Minibinder variants against a YqgE/AlgH family protein

Target, a YqgE/AlgH family protein from unclassified Gammaproteobacteria (possibly a single domain of it): MFNKKYILSFIVLLLHSLGFSNEIEVGSLLYSSDLLNNTQLEKTILLVIYYEDDGCITLAINRPTNVTLNEFLLANSEYEDKNIFFGGTDDSSNVLALIESSNITISQSEPIFENLYLISSIDLIDYVEEEINDMRLFSGYFSWDINKINEDLDLGLWNISHYNSEVLFSNNPLQLWFEFYSEK

Starting design, a 91-residue minibinder: DDDDYYDDVRLSRIDFPEGDILLIAVFPVGDGWAVDVNFRYTDGTTDEQKEKLEKLKELIKEKVDELKEENPDADVDEAMDNVREFAEKYQ

Here is the predicted structure of the unmutated complex.
Amino acid sequence: MFNKKYILSFIVLLLHSLGFSNEIEVGSLLYSSDLLNNTQLEKTILLVIYYEDDGCITLAINRPTNVTLNEFLLANSEYEDKNIFFGGTDDSSNVLALIESSNITISQSEPIFENLYLISSIDLIDYVEEEINDMRLFSGYFSWDINKINEDLDLGLWNISHYNSEVLFSNNPLQLWFEFYSEK
Amino acid sequence: DDDDYYDDVRLSRIDFPEGDILLIAVFPVGDGWAVDVNFRYTDGTTDEQKEKLEKLKELIKEKVDELKEENPDADVDEAMDNVREFAEKYQ
Repeated sequence: MFNKKYILSFIVLLLHSLGFSNEIEVGSLLYSSDLLNNTQLEKTILLVIYYEDDGCITLAINRPTNVTLNEFLLANSEYEDKNIFFGGTDDSSNVLALIESSNITISQSEPIFENLYLISSIDLIDYVEEEINDMRLFSGYFSWDINKINEDLDLGLWNISHYNSEVLFSNNPLQLWFEFYSEK
Repeated sequence: DDDDYYDDVRLSRIDFPEGDILLIAVFPVGDGWAVDVNFRYTDGTTDEQKEKLEKLKELIKEKVDELKEENPDADVDEAMDNVREFAEKYQ
């Protein structure tokens, strides 16, 4: 009994550890490998915001665009001069917001990970009464078939890292991919 | 190589008369570029209008292939200008 219990627990722990490095979860950062060179995903960092049996949703976090919110949607809002990042090709006429807040509950939002919240459409921002500590705006997202993204991970198309708010809210987003792969 | 990047993805929108919106994204890819186009349809858009606009997406994709052959040295800004010029004919 004792030996079988420890052997089983060790096997489960070992399998979890081995799969954990190639397994993603909400909050994972996916850094494109050289296998994605010469594709639209080259030099891209994805933040996983949804990961379930029915699919995966990610936001490209290091792809700043040439437009502000006002230039894209003609919106008259507090955030009209804020630059938009390209989040992905799906639903790209919609602007999503990732916000960081120390509040326990944020109206009109979905909790993602730690202090990170998703506002599924920037139109909802006017109904948020709580304090927002930081914000990033995204045109669209990438939606993935769960089997396809897992196959891509197994093939080494993406290198997995952990959530880091300094990465998401970086003032130098175009350097993030190179910094991850560089050595000093 | 070079760590001095500016913005990378070019976004643009074209408003169609009935309120539908064409969104154009131009990406650098290797030494060239790629284009993605999507329509945001309004609630009032008829099935007939959606069909016309989906056909326009196909025409834009064909035009992109043509532009790559005609201007192999075009950068992302020239590519955006050319795609916009083509799409605006159908506005």

The site consisted mostly of target loops. The binder's N-terminal loop and first strand ran along target Arg63 to Val67 and reached the helical Phe72. Its second and third strands faced target Phe86, Thr89, Ser92 and Ser93, and the loop between them lay against target Asn38 to Glu42.

All structures and outcomes here were computed, and no affinity was measured. Mutations were made only in the binder, each variant being built on and compared with the incumbent, the best design up to that point.

1. With Tyr6→Arg and Ala25→Phe, the complex was predicted to form more readily, and this variant became the incumbent. In the second strand, Ala25 had only grazed target Phe86, whereas the new ring packed against target Phe86, Ser92 and Ser139. Loop position 6 stayed peripheral, and binder Phe39 gained a backbone hydrogen bond to target Ser93. Filling space at position 25 was the likelier benefit, though the mutations were tested together.

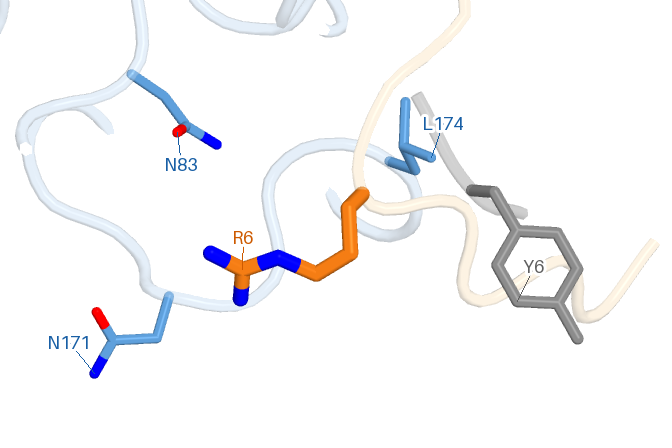
Tyr6→Arg near target Asn83, Asn171 and Leu174, with the old side chain gray, the new one orange and target residues blue. The close-ups each come from a single predicted structure, whose polar contacts are dashed; the discussion ignores those that don't recur across predictions.

2. The Asp36→His variant had higher predicted affinity than the incumbent and replaced it. This third-strand residue already packed on target Thr89 and hydrogen-bonded to Ser92. Histidine kept both contacts and added a hydrogen bond to the Thr89 backbone, probably because its ring can donate as well as accept such bonds.

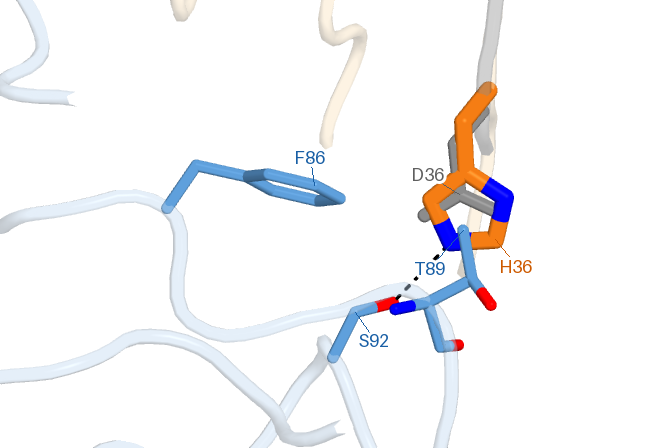
Asp36→His with target Phe86, Thr89 and Ser92.

3. Val29→Ala with Asn38→Phe gave a much weaker predicted binder. Val29 had packed on the target's Asn38, Thr39 and Gln40, a loop that alanine merely brushed. In the binder's third strand, Phe38 lay against target Asp91, Ser92 and Ser93 but could not make asparagine's hydrogen bond to Ser92. Binder Arg40 also lost its hydrogen bond to target Ser93 and its salt bridge to Asp123. Either mutation could have been responsible.

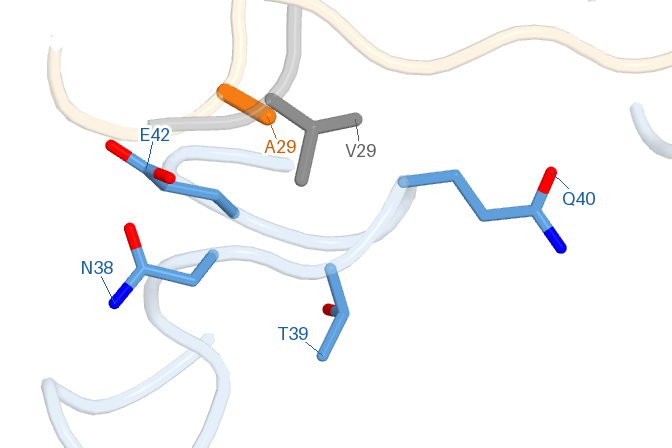
Val29→Ala with target Asn38, Thr39, Gln40 and Glu42.

4. After Phe25→Leu and Arg40→Lys, the modelled complex formed far less readily. Leucine reached target Phe86 but not Ser92 or Ser139. Lysine, in the third strand, still packed on target Ser93 but lacked arginine's hydrogen bond there and its salt bridge to Asp123. Binder His36 also lost its hydrogen bonds, suggesting that the disturbance spread across the sheet.

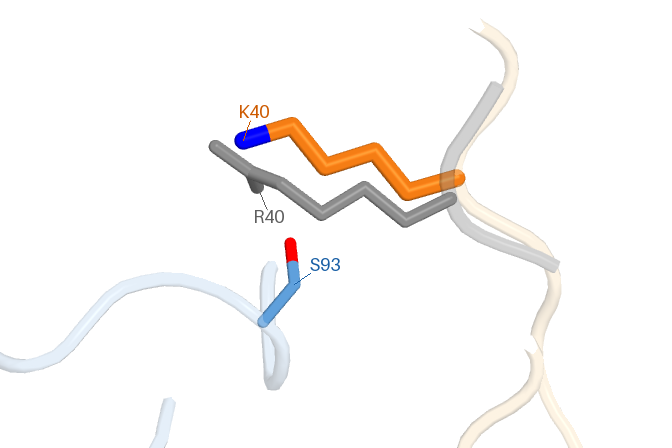
Arg40→Lys beside target Ser93, with the old binder laid onto the new pose.

5. For Asp15→Thr, predicted affinity was similar, and the incumbent stayed. This first-strand position went from no steady contact to a glancing one with target Leu74. Binder Arg40 traded its bonds to target Ser93 and Asp123 for a hydrogen bond to the Phe72 backbone, at no evident net cost.

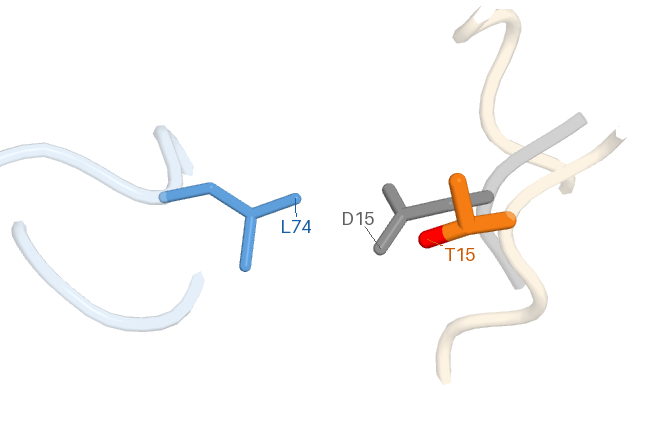
Asp15→Thr near target Leu74.

6. Leu23→Ile was predicted to be a weaker binder than the incumbent. In the second strand, isoleucine kept leucine's packing on target Phe72 and Ser93 and added Ser92, but binder His36 lost its hydrogen bonds to target Thr89 and Ser92. Branching close to the backbone may have altered how the sheet sat against that loop.

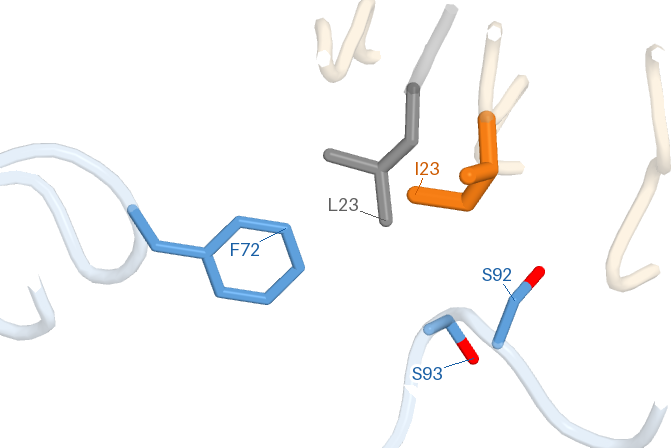
Leu23→Ile with target Phe72, Ser92 and Ser93.

7. With Arg6→Val, the complex was expected to form about as readily, and the incumbent was kept. Valine packed on target Leu174, which arginine had only skimmed. That arginine could be replaced so easily suggested that Phe25 had supplied the gain in variant 1.

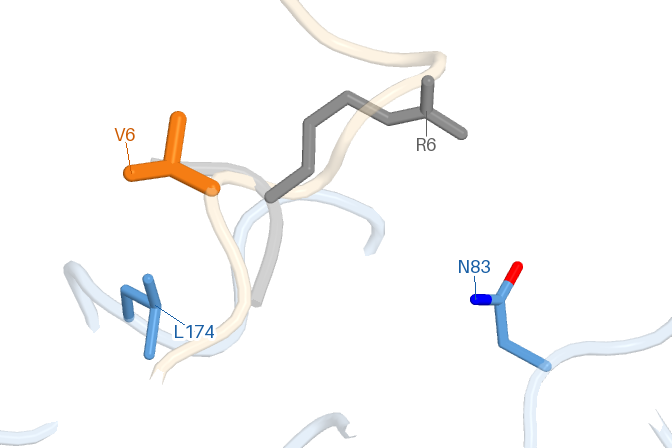
Arg6→Val with target Asn83 and Leu174.

8. The variant carrying Pro28→Leu and Phe39→Tyr had far lower predicted affinity. Binder positions 28 and 39, in the second and third strands, made only marginal contacts before and after, and binder Arg40 lost its salt bridge. The contacts did not explain so large a drop. Proline may have helped shape the loop that follows it.

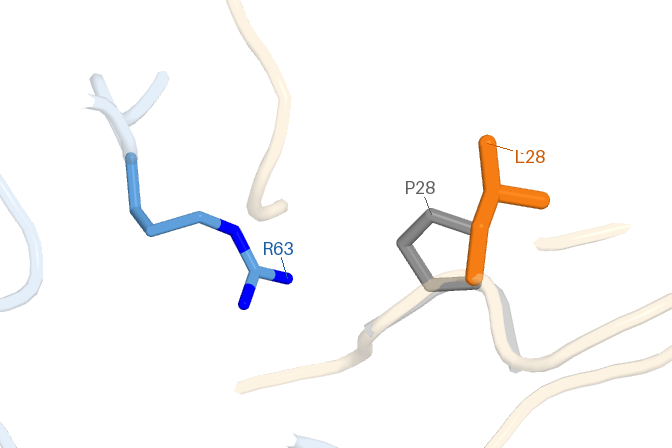
Pro28→Leu near target Arg63.

9. Val29→Asp made a much weaker binder in the prediction. Aspartate packed on target Thr39 alone, giving up valine's contacts with target Asn38 and Gln40. A carboxylate is costly to shield from water, and the nearby target Glu42 may also have repelled it.

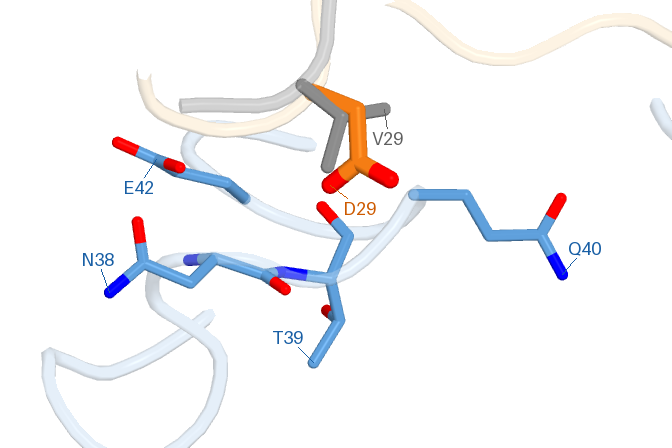
Val29→Asp with target Asn38, Thr39, Gln40 and Glu42.

10. Upon Leu11→Met and Ala34→Leu, the modelled complex formed less readily. Methionine in the first strand retained leucine's packing on target Thr65, Val67 and Phe72 and its backbone hydrogen bond to Asn66. Position 34, in the third strand, still packed on target Gln40. The unchanged contacts left the decline unexplained.

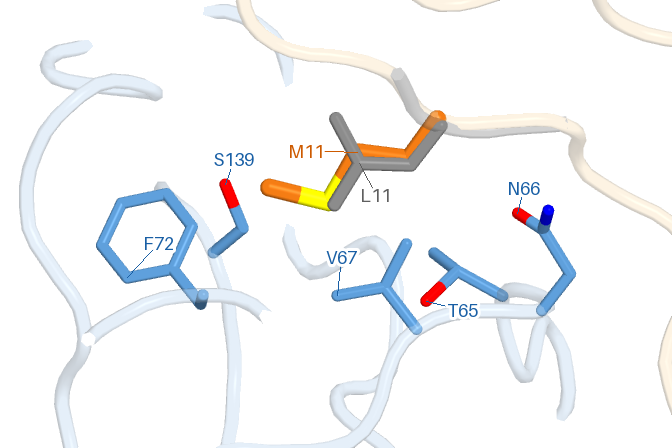
Leu11→Met with target Thr65, Asn66, Val67, Phe72 and Ser139.

11. Predicted affinity was lower for Val9→Ile with Arg40→Lys. Like valine, isoleucine in the N-terminal loop packed on target Arg63, Thr65 and Phe86 and paired with the backbones of Pro64 and Asn66. Lysine again lacked arginine's polar bonds to target Ser93 and Asp123. That made it the more obvious suspect, although it was never tested alone.

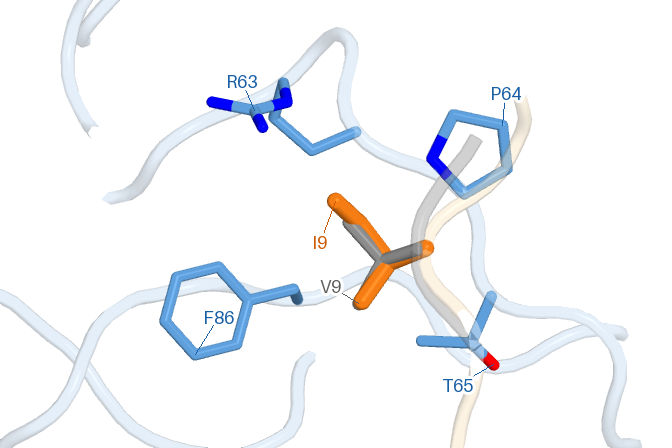
Val9→Ile with target Arg63, Pro64, Thr65 and Phe86.

12. Asn38→Gln was predicted to bind about as well as the incumbent and was not adopted. The longer amide lost the hydrogen bond to target Ser92 and only brushed Ser92 and Ser93, while binder Arg40 lost its salt bridge. Neither interaction appeared essential.

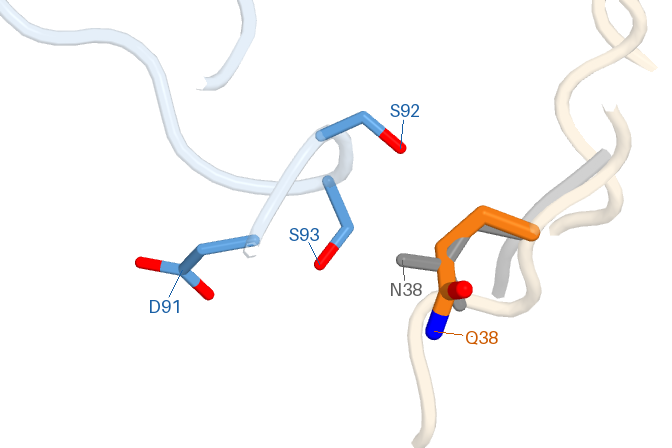
Binder Asn38→Gln with target Asp91, Ser92 and Ser93.

13. With Phe25→Leu and Pro28→Lys, the complex was predicted to form far less readily. Leucine again touched only target Phe86, and lysine made no steady contact. The binder shifted on the target, pulling its Asp7 off target Thr65 and Asn66 and undoing the packing of its Asp8 on target Arg63. Both positions had figured in earlier large drops, so the blame could not be divided.

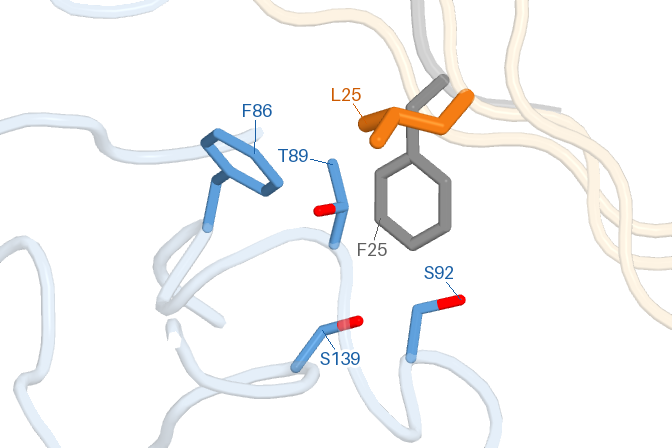
Phe25→Leu with target Phe86, Thr89, Ser92 and Ser139.

14. The Tyr5→His variant showed similar computed affinity and left the incumbent in place. Neither side chain at this loop position held a steady contact with the target. The salt bridge from binder Arg40 to target Asp123 disappeared once more, without apparent cost.

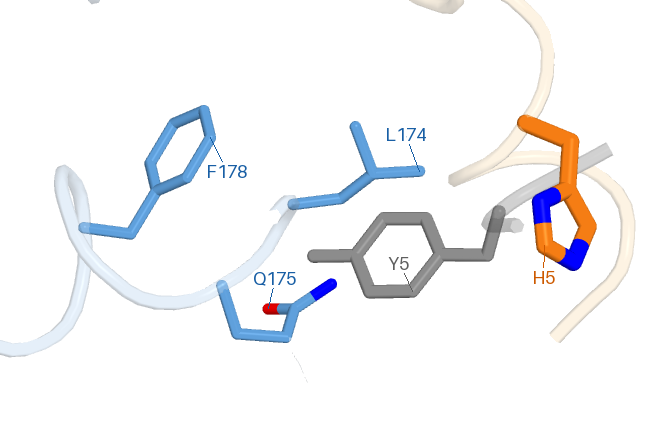
Tyr5→His with target Leu174, Gln175 and Phe178.

15. Asp8→Ser with Arg13→Asn yielded a weaker predicted binder. Serine lost aspartate's salt bridge to target Arg63 and its backbone pairing with Pro64, and neighboring binder Asp7 lost its packing. In the first strand, asparagine made neither arginine's hydrogen bond to the target Phe72 backbone nor its contact with Leu74. Losing charge and reach at these positions plausibly loosened this edge of the interface.

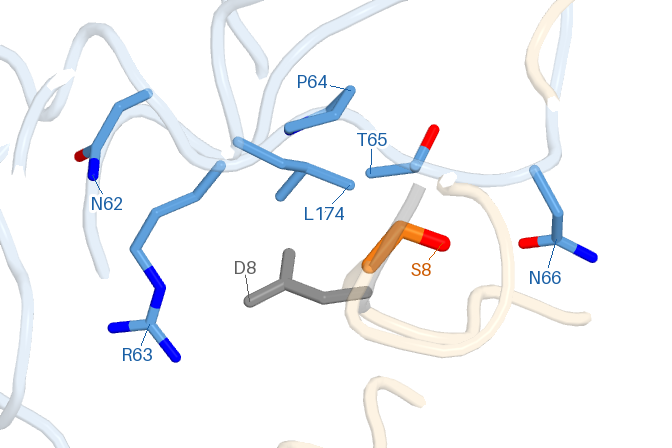
Asp8→Ser with target Asn62, Arg63, Pro64, Thr65, Asn66 and Leu174.

16. After Val29→Leu, the complex was expected to form less readily. Leucine packed on target Asn38, Thr39 and Glu42 but no longer on Gln40, and binder His36 lost its hydrogen bond to target Thr89. Alanine and aspartate had also missed Gln40, suggesting that valine's shape mattered as well as its nonpolar character.

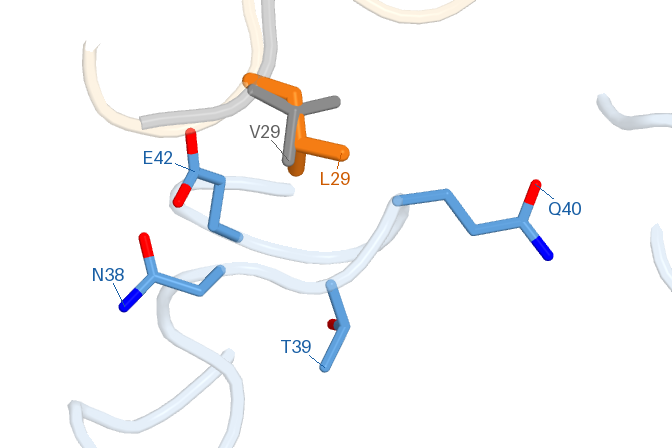
Val29→Leu with target Asn38, Thr39, Gln40 and Glu42.

17. For Asp7→Ile with Leu11→Phe, predicted affinity was similar, and the incumbent stood. Isoleucine packed on target Thr65 and Asn66 as aspartate had. Phenylalanine kept target Val67, Phe72 and the backbone bond to Asn66 but lost Thr65, while binder Val9 lost its pairing with Asn66. The extra hydrophobic bulk brought no net benefit.

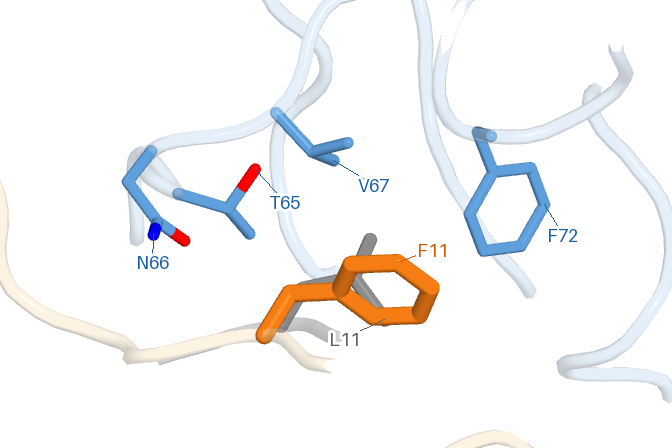
Leu11→Phe with target Thr65, Asn66, Val67 and Phe72.

18. Leu23→Phe with Asn38→Asp was predicted to be a stronger binder and became the incumbent. Phenylalanine packed on target Phe72 and Ser93 as leucine had, now offering an aromatic partner to Phe72. Aspartate kept the hydrogen bond to target Ser92 and added bonds to the backbones of Ser92 and Ser93, as suits a carboxylate facing a loop's amide groups. The gain came despite the loss of binder Arg40's salt bridge and could not be assigned to either mutation alone.

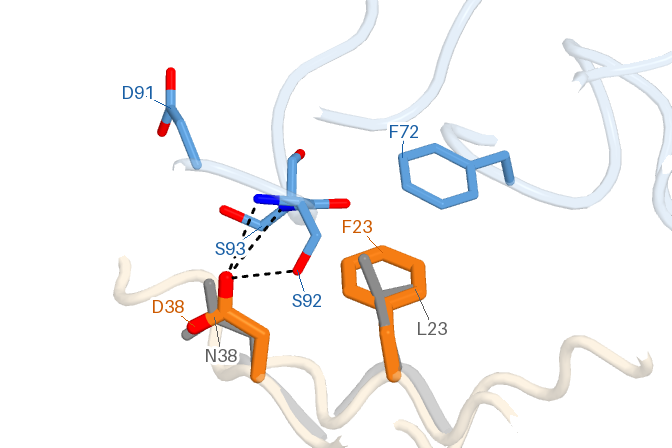
Binder Asn38→Asp and Leu23→Phe with target Phe72, Asp91, Ser92 and Ser93.

Variant 18 was the best design overall, carrying Tyr6→Arg, Leu23→Phe, Ala25→Phe, Asp36→His and Asn38→Asp. It was predicted to bind far better than the starting design, with a confidently modelled interface.

Final design: DDDDYRDDVRLSRIDFPEGDILFIFVFPVGDGWAVHVDFRYTDGTTDEQKEKLEKLKELIKEKVDELKEENPDADVDEAMDNVREFAEKYQ

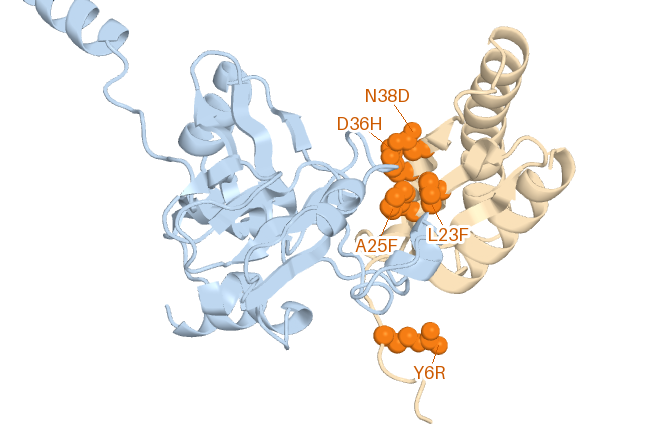
The final complex, with the target pale blue, the binder pale orange and side chains that differ from the start as orange spheres.

Against this target, the predictions favored nonpolar packing on Phe72 and Phe86 alongside hydrogen bonds to the loop from Thr89 to Ser93. In the binder, that meant phenylalanine at 23 and 25, histidine at 36 and aspartate at 38, with only the histidine's benefit shown in isolation. They also favored keeping Val29 against target Asn38 to Gln40, and Asp8, Val9, Leu11 and Arg13 along the stretch from target Arg63 to Leu74. Binder positions 5, 6 and 15 tolerated the changes tried, and the salt bridge to target Asp123 appeared dispensable.

The clearest things to avoid, by these predictions, were aspartate or leucine at binder position 29 and isoleucine at 23. Variants that shrank Phe25, replaced Pro28 or put lysine at 40 also fared badly, though each always carried a second mutation.